A minibinder for a CobQ/CobB/MinD/ParA family protein

Our starting design was a 90-residue minibinder that laid its first and fourth helices against a mostly helical surface of its target, a CobQ/CobB/MinD/ParA family protein from Chroococcidiopsidales. Every structure and every effect on binding here came from computation rather than experiment.

Target sequence: MSNRKILSHKIYAVVNQKGGAGKSTTAGHLAYWLNQQCAAIFVDADGQQSGSPWMQDLGINIVQMHDPEQLFEELPVLARQYDAVVVDGPGNAGEITKSILGRCDIAIVPNRPSEFDLRSSGTIVQFVRHVRELRGGMPEAVLFLNAAKGKRSVLLREAQEALSDCPLKLSKIVINDLTCITDAPGQRKTVFQMRSEQALSAATAYNNLFKEVLQVLHDKKIS

Starting binder: MTDKELKRKVLDALFSGKSAPEIAREHEAVFKQFLADNPDTSPEAIRLTEEKLAAYEKAVAAGAPKNEQRRALWEFNTTPIFQKAAEDRQ

Here is the predicted structure of the unmutated complex.
Amino acid sequence: MSNRKILSHKIYAVVNQKGGAGKSTTAGHLAYWLNQQCAAIFVDADGQQSGSPWMQDLGINIVQMHDPEQLFEELPVLARQYDAVVVDGPGNAGEITKSILGRCDIAIVPNRPSEFDLRSSGTIVQFVRHVRELRGGMPEAVLFLNAAKGKRSVLLREAQEALSDCPLKLSKIVINDLTCITDAPGQRKTVFQMRSEQALSAATAYNNLFKEVLQVLHDKKIS
Amino acid sequence: MTDKELKRKVLDALFSGKSAPEIAREHEAVFKQFLADNPDTSPEAIRLTEEKLAAYEKAVAAGAPKNEQRRALWEFNTTPIFQKAAEDRQ
Repeated sequence: MSNRKILSHKIYAVVNQKGGAGKSTTAGHLAYWLNQQCAAIFVDADGQQSGSPWMQDLGINIVQMHDPEQLFEELPVLARQYDAVVVDGPGNAGEITKSILGRCDIAIVPNRPSEFDLRSSGTIVQFVRHVRELRGGMPEAVLFLNAAKGKRSVLLREAQEALSDCPLKLSKIVINDLTCITDAPGQRKTVFQMRSEQALSAATAYNNLFKEVLQVLHDKKIS
Repeated sequence: MTDKELKRKVLDALFSGKSAPEIAREHEAVFKQFLADNPDTSPEAIRLTEEKLAAYEKAVAAGAPKNEQRRALWEFNTTPIFQKAAEDRQ
């Protein structure tokens, strides 16, 4: 545990307009990781596939919100009540996503490493750019490669080329395509609660990613 | 107009593609009409909204960095809808 001070009253949004990018898996692991350290709540904004049953199994506070006006109004209220608000954003619902981005402190964008999936991240990149103009520089944003197969160095180089004009930070942490990750909701656990070598590797990668997310927020607060 | 209609109009204006000053003028006009239609609106919510507008105007007059001006304007553009319930509880 390297970061002892979780910044209080922060909104973490896991977003991408592309389905199947791993938003709910990422959001659930983040919510668990934060809830071990502070008071966290999970906001399920994904009306078709939700982390709600998984969060209930993990004993994490949860609320469902699918209305863009409600999200815009209530996310700041939740952030005053909890140390961390984790929002699992919808696929293919631009108004909901924009409302979440209007209130979040950081957007976390899981992305598959295939060139096709990286090109389709352009929509979420444009949403973040637009909201940053409106908010005067917020939210922070981190892209990461999710469900990856192959050599990390090759995947990162190819992703950087595909994202060459992207203003968003690409994390050097890569989350591999591992069965323990995809099975976690069905097993009513996170990889942090599993003991296999595969799960320990996944937990280490998530821990490093989430520490980077906290560092990005910490650096913005100082500057 | 109703509270829900106000919130929708504010949100639509924020994401309309208009310039920040245009949004501020529309938001102020819509808010004034809302207050005319809803005379029981919290005086504390009204005062806070006016304070955030004044903070934006002060930042502009002082030549503050552009992103600071935009953040101050954002706080004005988002204030009365979302603080009403919290003020009622405090």

On helix 1, the binder's K7 and R8 formed salt bridges with target E73 and E69, respectively. Binder L11 and L14 rested on target F72, as did W74, T78 and F82 from helix 4. Binder F15 lay against target K98 and L134.

Trial 1. We begin with R8N/R71Q. Binder R8 had paired with target E69, while binder R71 hydrogen-bonded to the backbone of target G136 and sat near the like charge of target K220. Set against the starting design, the variant was predicted to bind less well. It yielded no reliable pose, so a lost salt bridge is only a possible cause, and neither swap can be blamed alone.

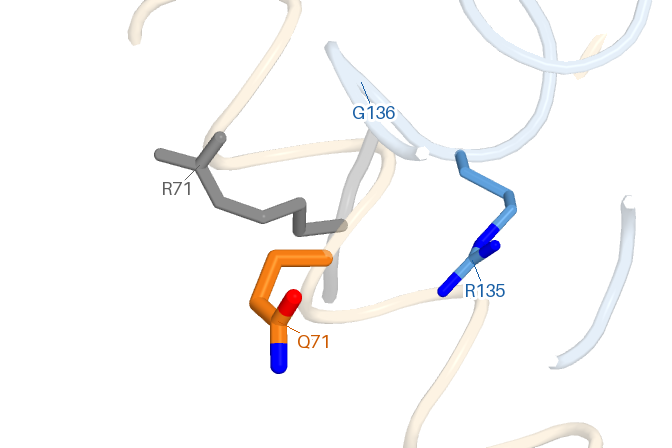
R71Q is overlaid on the earlier pose, with the old side chain gray, the new one orange, and target R135 and G136 blue. In every panel, a dashed line is a polar contact in that particular model; a bond that most other predictions lack is treated as absent in the text.

Trial 2. Next came L11V/T78A. Binder L11 had touched target E69 and F72, and binder T78 had touched target F72 and R103. Introduced into the starting design, the pair produced a loss in predicted binding. The variant could not be placed with confidence. Both swaps shortened side chains and may have thinned the packing around target F72.

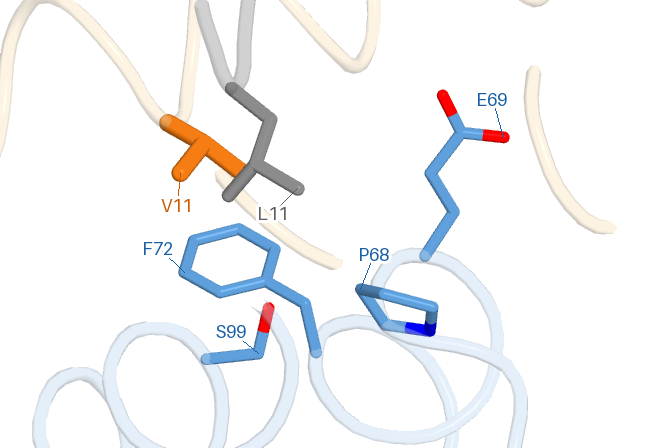
L11V is shown with target P68, E69, F72 and S99.

Trial 3. T78D put a negative charge where the binder's threonine had met target F72 and R103. Introducing it lowered the predicted affinity. Again there was no dependable pose to read, though a carboxylate may be costly to bury beside an aromatic ring, even with an arginine nearby.

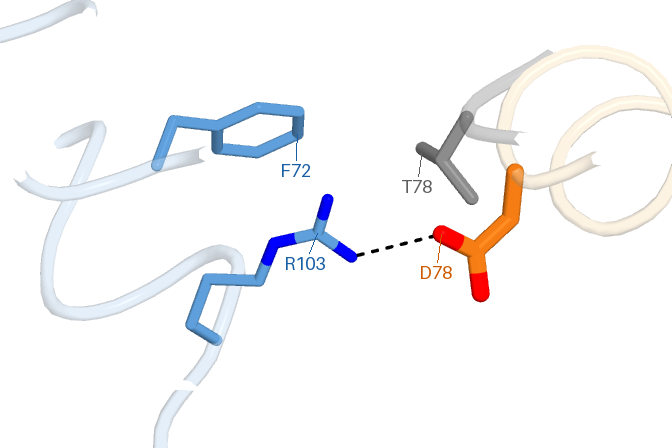
T78D is shown with target F72 and R103.

Trial 4. L14Y replaced a binder leucine that leaned on target F72. The variant's modelled grip was looser than before, so the starting design remained the current lead. With the new pose uncertain, we can only suppose that the larger, more polar tyrosine fitted poorly.

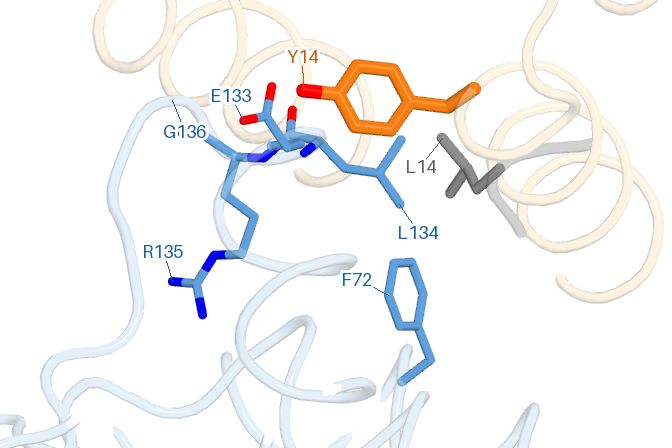
L14Y is overlaid on the earlier pose, with target F72, E133, L134, R135 and G136.

Trial 5. F82D removed a binder ring that lay against target F72, E73 and R103. Compared with the current lead, the variant was far superior in predicted binding, and it took over. The new aspartate formed a salt bridge with target R103. Meanwhile, binder I81 settled onto target F72 and E73, and binder K7 reached target E69. Pairing the arginine's charge probably served better than covering it with a ring, especially with the neighboring isoleucine taking up the packing.

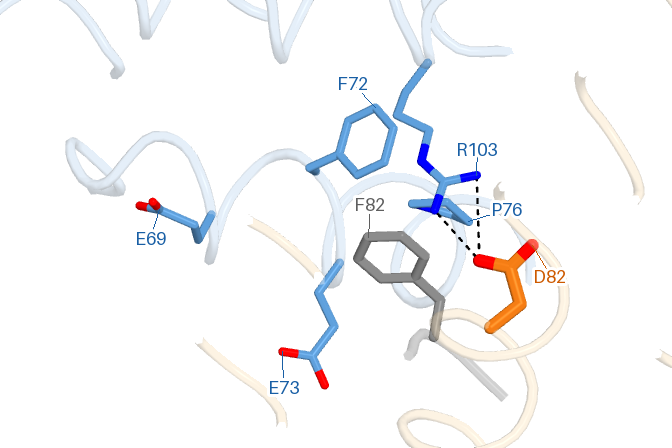
F82D is shown with target E69, F72, E73, P76 and R103.

Trial 6. K7A/R70N changed both contact helices. In the current lead, binder K7 touched target E69 and paired with E73, while binder R70 only grazed target E133, L134 and G136. Together the swaps produced a gain in predicted binding, and both were kept. Binder A7 nestled against target E69 and E73, and binder N70 hydrogen-bonded to the backbone of target E133. Binder K4 gained a salt bridge with target D67, and binder K4 and R8 gained packing against target E69, although binder W74 and A85 lost touch with target L134 and E73, respectively. Shorter side chains may have let the helices sit more favorably, but we cannot divide the credit.

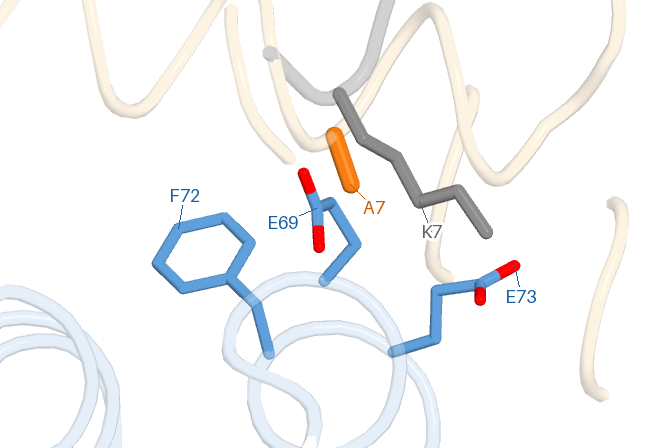
K7A is shown with target E69, F72 and E73.

Trial 7. R71N shortened the binder arginine that rested on target G136 and hydrogen-bonded to its backbone. Introducing it kept the predicted affinity about the same, and the current lead stood. The asparagine bonded to the backbone of target R135 instead, suggesting that arginine's length and charge were dispensable here.

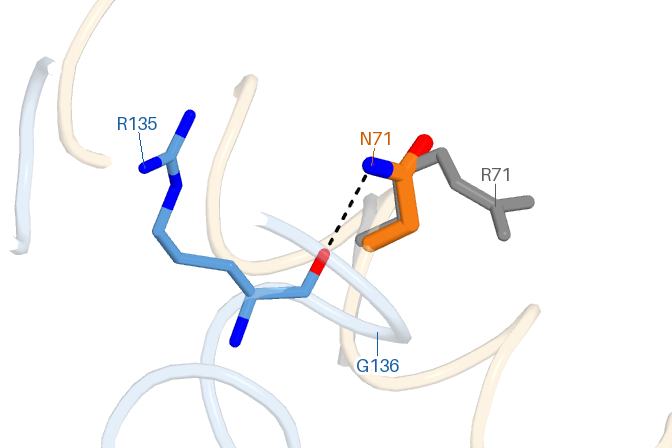
R71N is shown with target R135 and G136.

Trial 8. T78W placed a bulky ring system where the binder's threonine touched target F72 and R103. The variant's predicted grip was far looser than before, and it was set aside. The tryptophan still met target F72 but no longer R103. Binder V10 and I81 both came off target F72, and I81 also left target E73. The site was probably too tight for so large a residue.

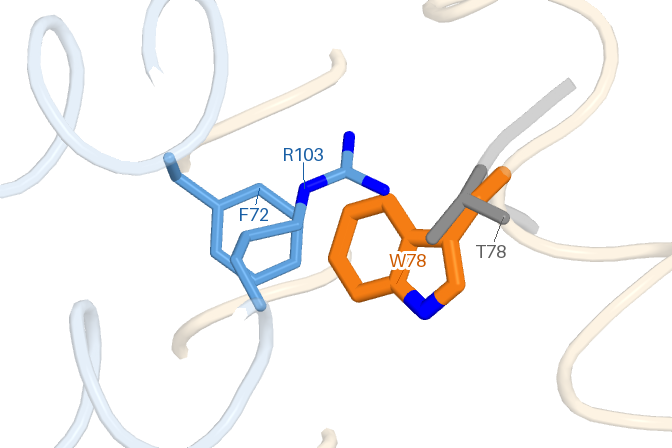
T78W is shown with target F72 and R103.

Trial 9. Now consider W74D, at a binder tryptophan that spanned target F72, G102 and R135. Set against the current lead, this variant was far inferior in computed binding. The aspartate formed a salt bridge with target R135 but gave up F72 and G102. Elsewhere, binder R71 picked up target M138, and binder F15 lost target H130. The new charge pair apparently could not replace the broad packing of the ring.

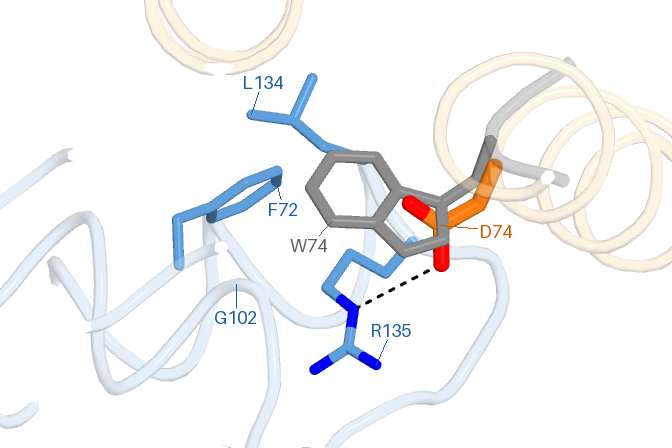
W74D is shown with target F72, G102, L134 and R135.

Trial 10. D82L exchanged the binder aspartate paired with target R103 for a hydrophobic residue. In the current lead, it produced a loss in predicted binding, so aspartate stayed. The leucine lay against target P76, the salt bridge was gone, and binder L11 slipped away from target P68 and S99. Since phenylalanine and leucine both trailed aspartate, the negative charge was probably what this position needed.

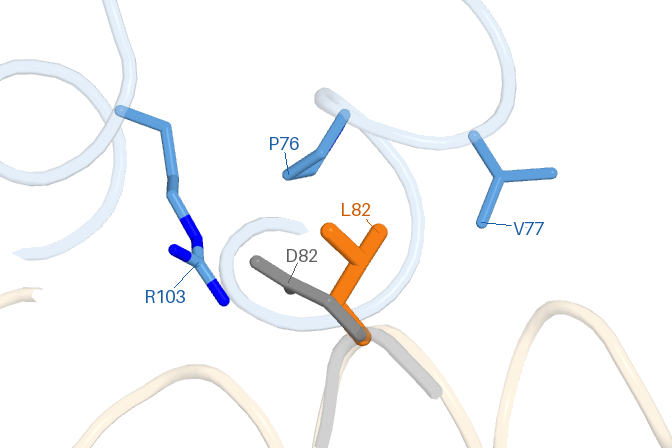
D82L is shown with target P76, V77 and R103.

Trial 11. R89N took us to the end of helix 4, where the binder's arginine paired with target E74 and touched V77. Introducing it sharply lowered the predicted affinity, and it was dropped. The asparagine packed against and hydrogen-bonded to target R80 instead. That seems to have been a poor trade, though this trial alone could not say which lost contact mattered.

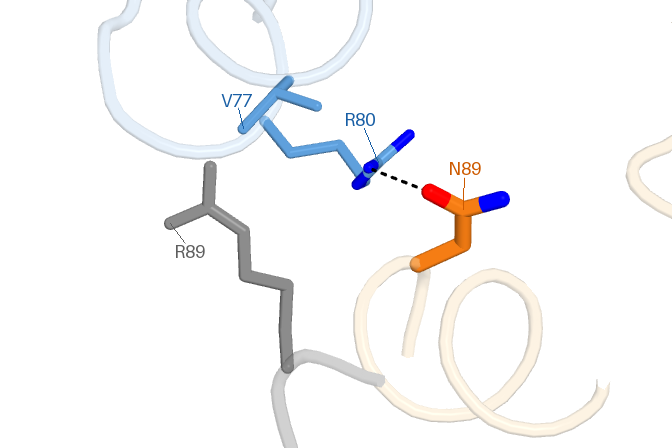
R89N is shown with target V77 and R80, the old binder overlaid on the new pose.

Trial 12. A13L enlarged a binder residue on helix 1 that had no consistent contact with the target. The variant's modelled grip was tighter than before, and it became the current lead. The leucine made no lasting contact either. Binder W74 regained target L134, while binder V10 left target F72 and binder L11 left target P68 and S99. These shifts do not explain the gain; an effect on the binder's own helix or internal packing is one possibility.

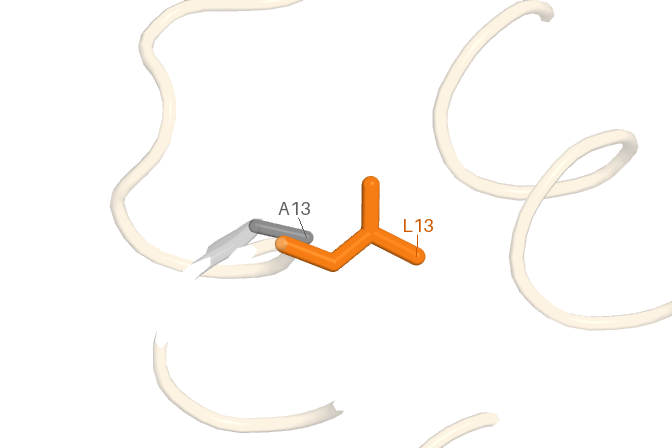
A13L is shown with no target residue near enough to draw.

Trial 13. R89E reversed the charge of a binder arginine that, in the current lead, only rested on target V77. The variant's predicted binding was essentially indistinguishable from the lead's, and arginine was retained. Glutamate touched target V77 too. A side chain long enough to hold that valine, which asparagine had not done, may matter more than charge, although asparagine was tried in an earlier lead.

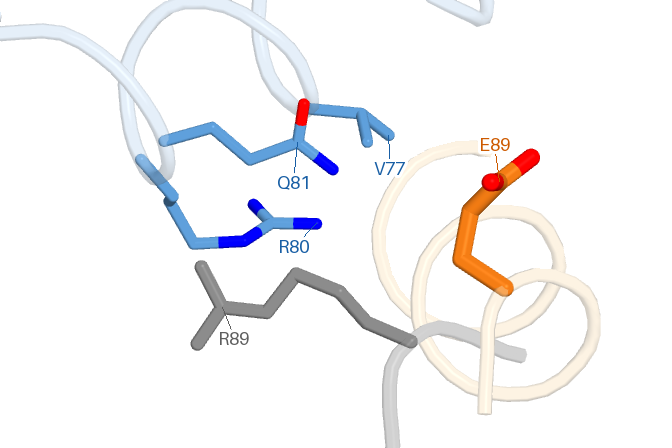
R89E is shown with target V77, R80 and Q81.

Trial 14. T78W returned, now alongside binder L13, with the threonine still touching target F72 and R103. Introduced into this lead, it produced a large loss in predicted binding. This time tryptophan kept both partners, while binder A7 lost target E73 and binder R71 gained packing on target G136. Losing target R103 therefore cannot explain both tryptophan results, and excess bulk remains the likelier reason.

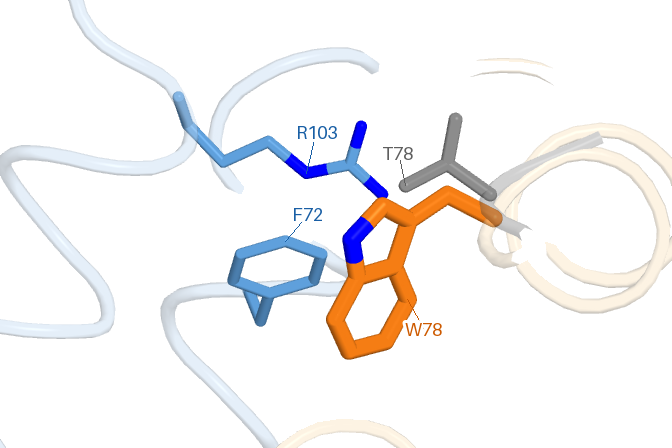
T78W is shown beside target F72 and R103.

Trial 15. R71S trimmed the binder arginine that hydrogen-bonded to the backbone of target G136. Introducing it left the expected affinity about where it was, and the swap was not carried forward. Serine only brushed target R135 and G136, which suggests that the hydrogen bond had contributed little.

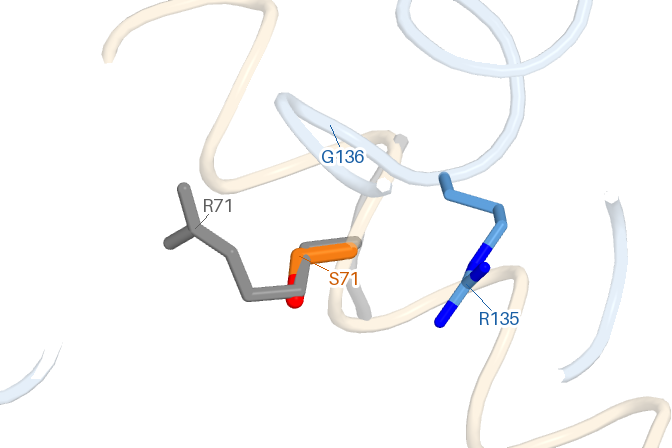
R71S is shown with target R135 and G136.

The best design overall was the lead from trial 12, carrying K7A/A13L/R70N/F82D. It had a confidently modelled interface and was predicted to bind far better than the start.

Final binder: MTDKELARKVLDLLFSGKSAPEIAREHEAVFKQFLADNPDTSPEAIRLTEEKLAAYEKAVAAGAPKNEQNRALWEFNTTPIDQKAAEDRQ

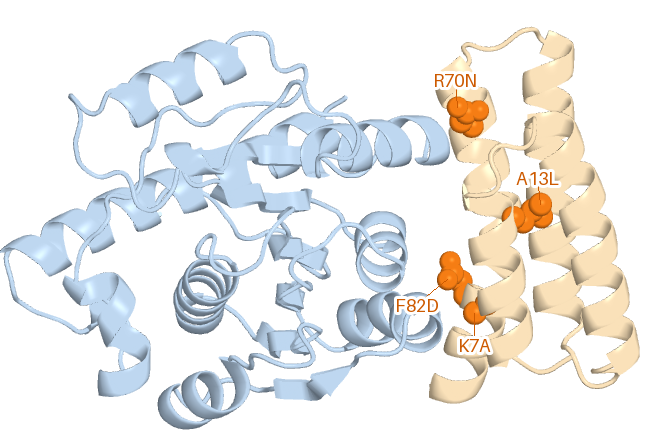
The final complex has the target in pale blue, the binder in pale orange, and side chains that differ from the start as orange spheres.

So what does this target want? The predictions favor close packing around target F72, supplied by binder L11, W74, T78 and I81, with a broad aromatic residue at 74 and a compact, uncharged one at 78. Beside that patch, they favor aspartate at binder 82 to pair with target R103. They also favor leucine at binder 13 and, taken together, alanine at 7 and asparagine at 70, in a design whose K4 and R8 paired with the target's acidic D67, E69 and E95.

Binder position 71 tolerated smaller polar residues, and 89 accepted a long side chain of either charge. In the binder, the predictions argue against aspartate at 74, aspartate or tryptophan at 78, hydrophobic residues at 82, tyrosine at 14, asparagine at 89, and the pairs R8N/R71Q and L11V/T78A.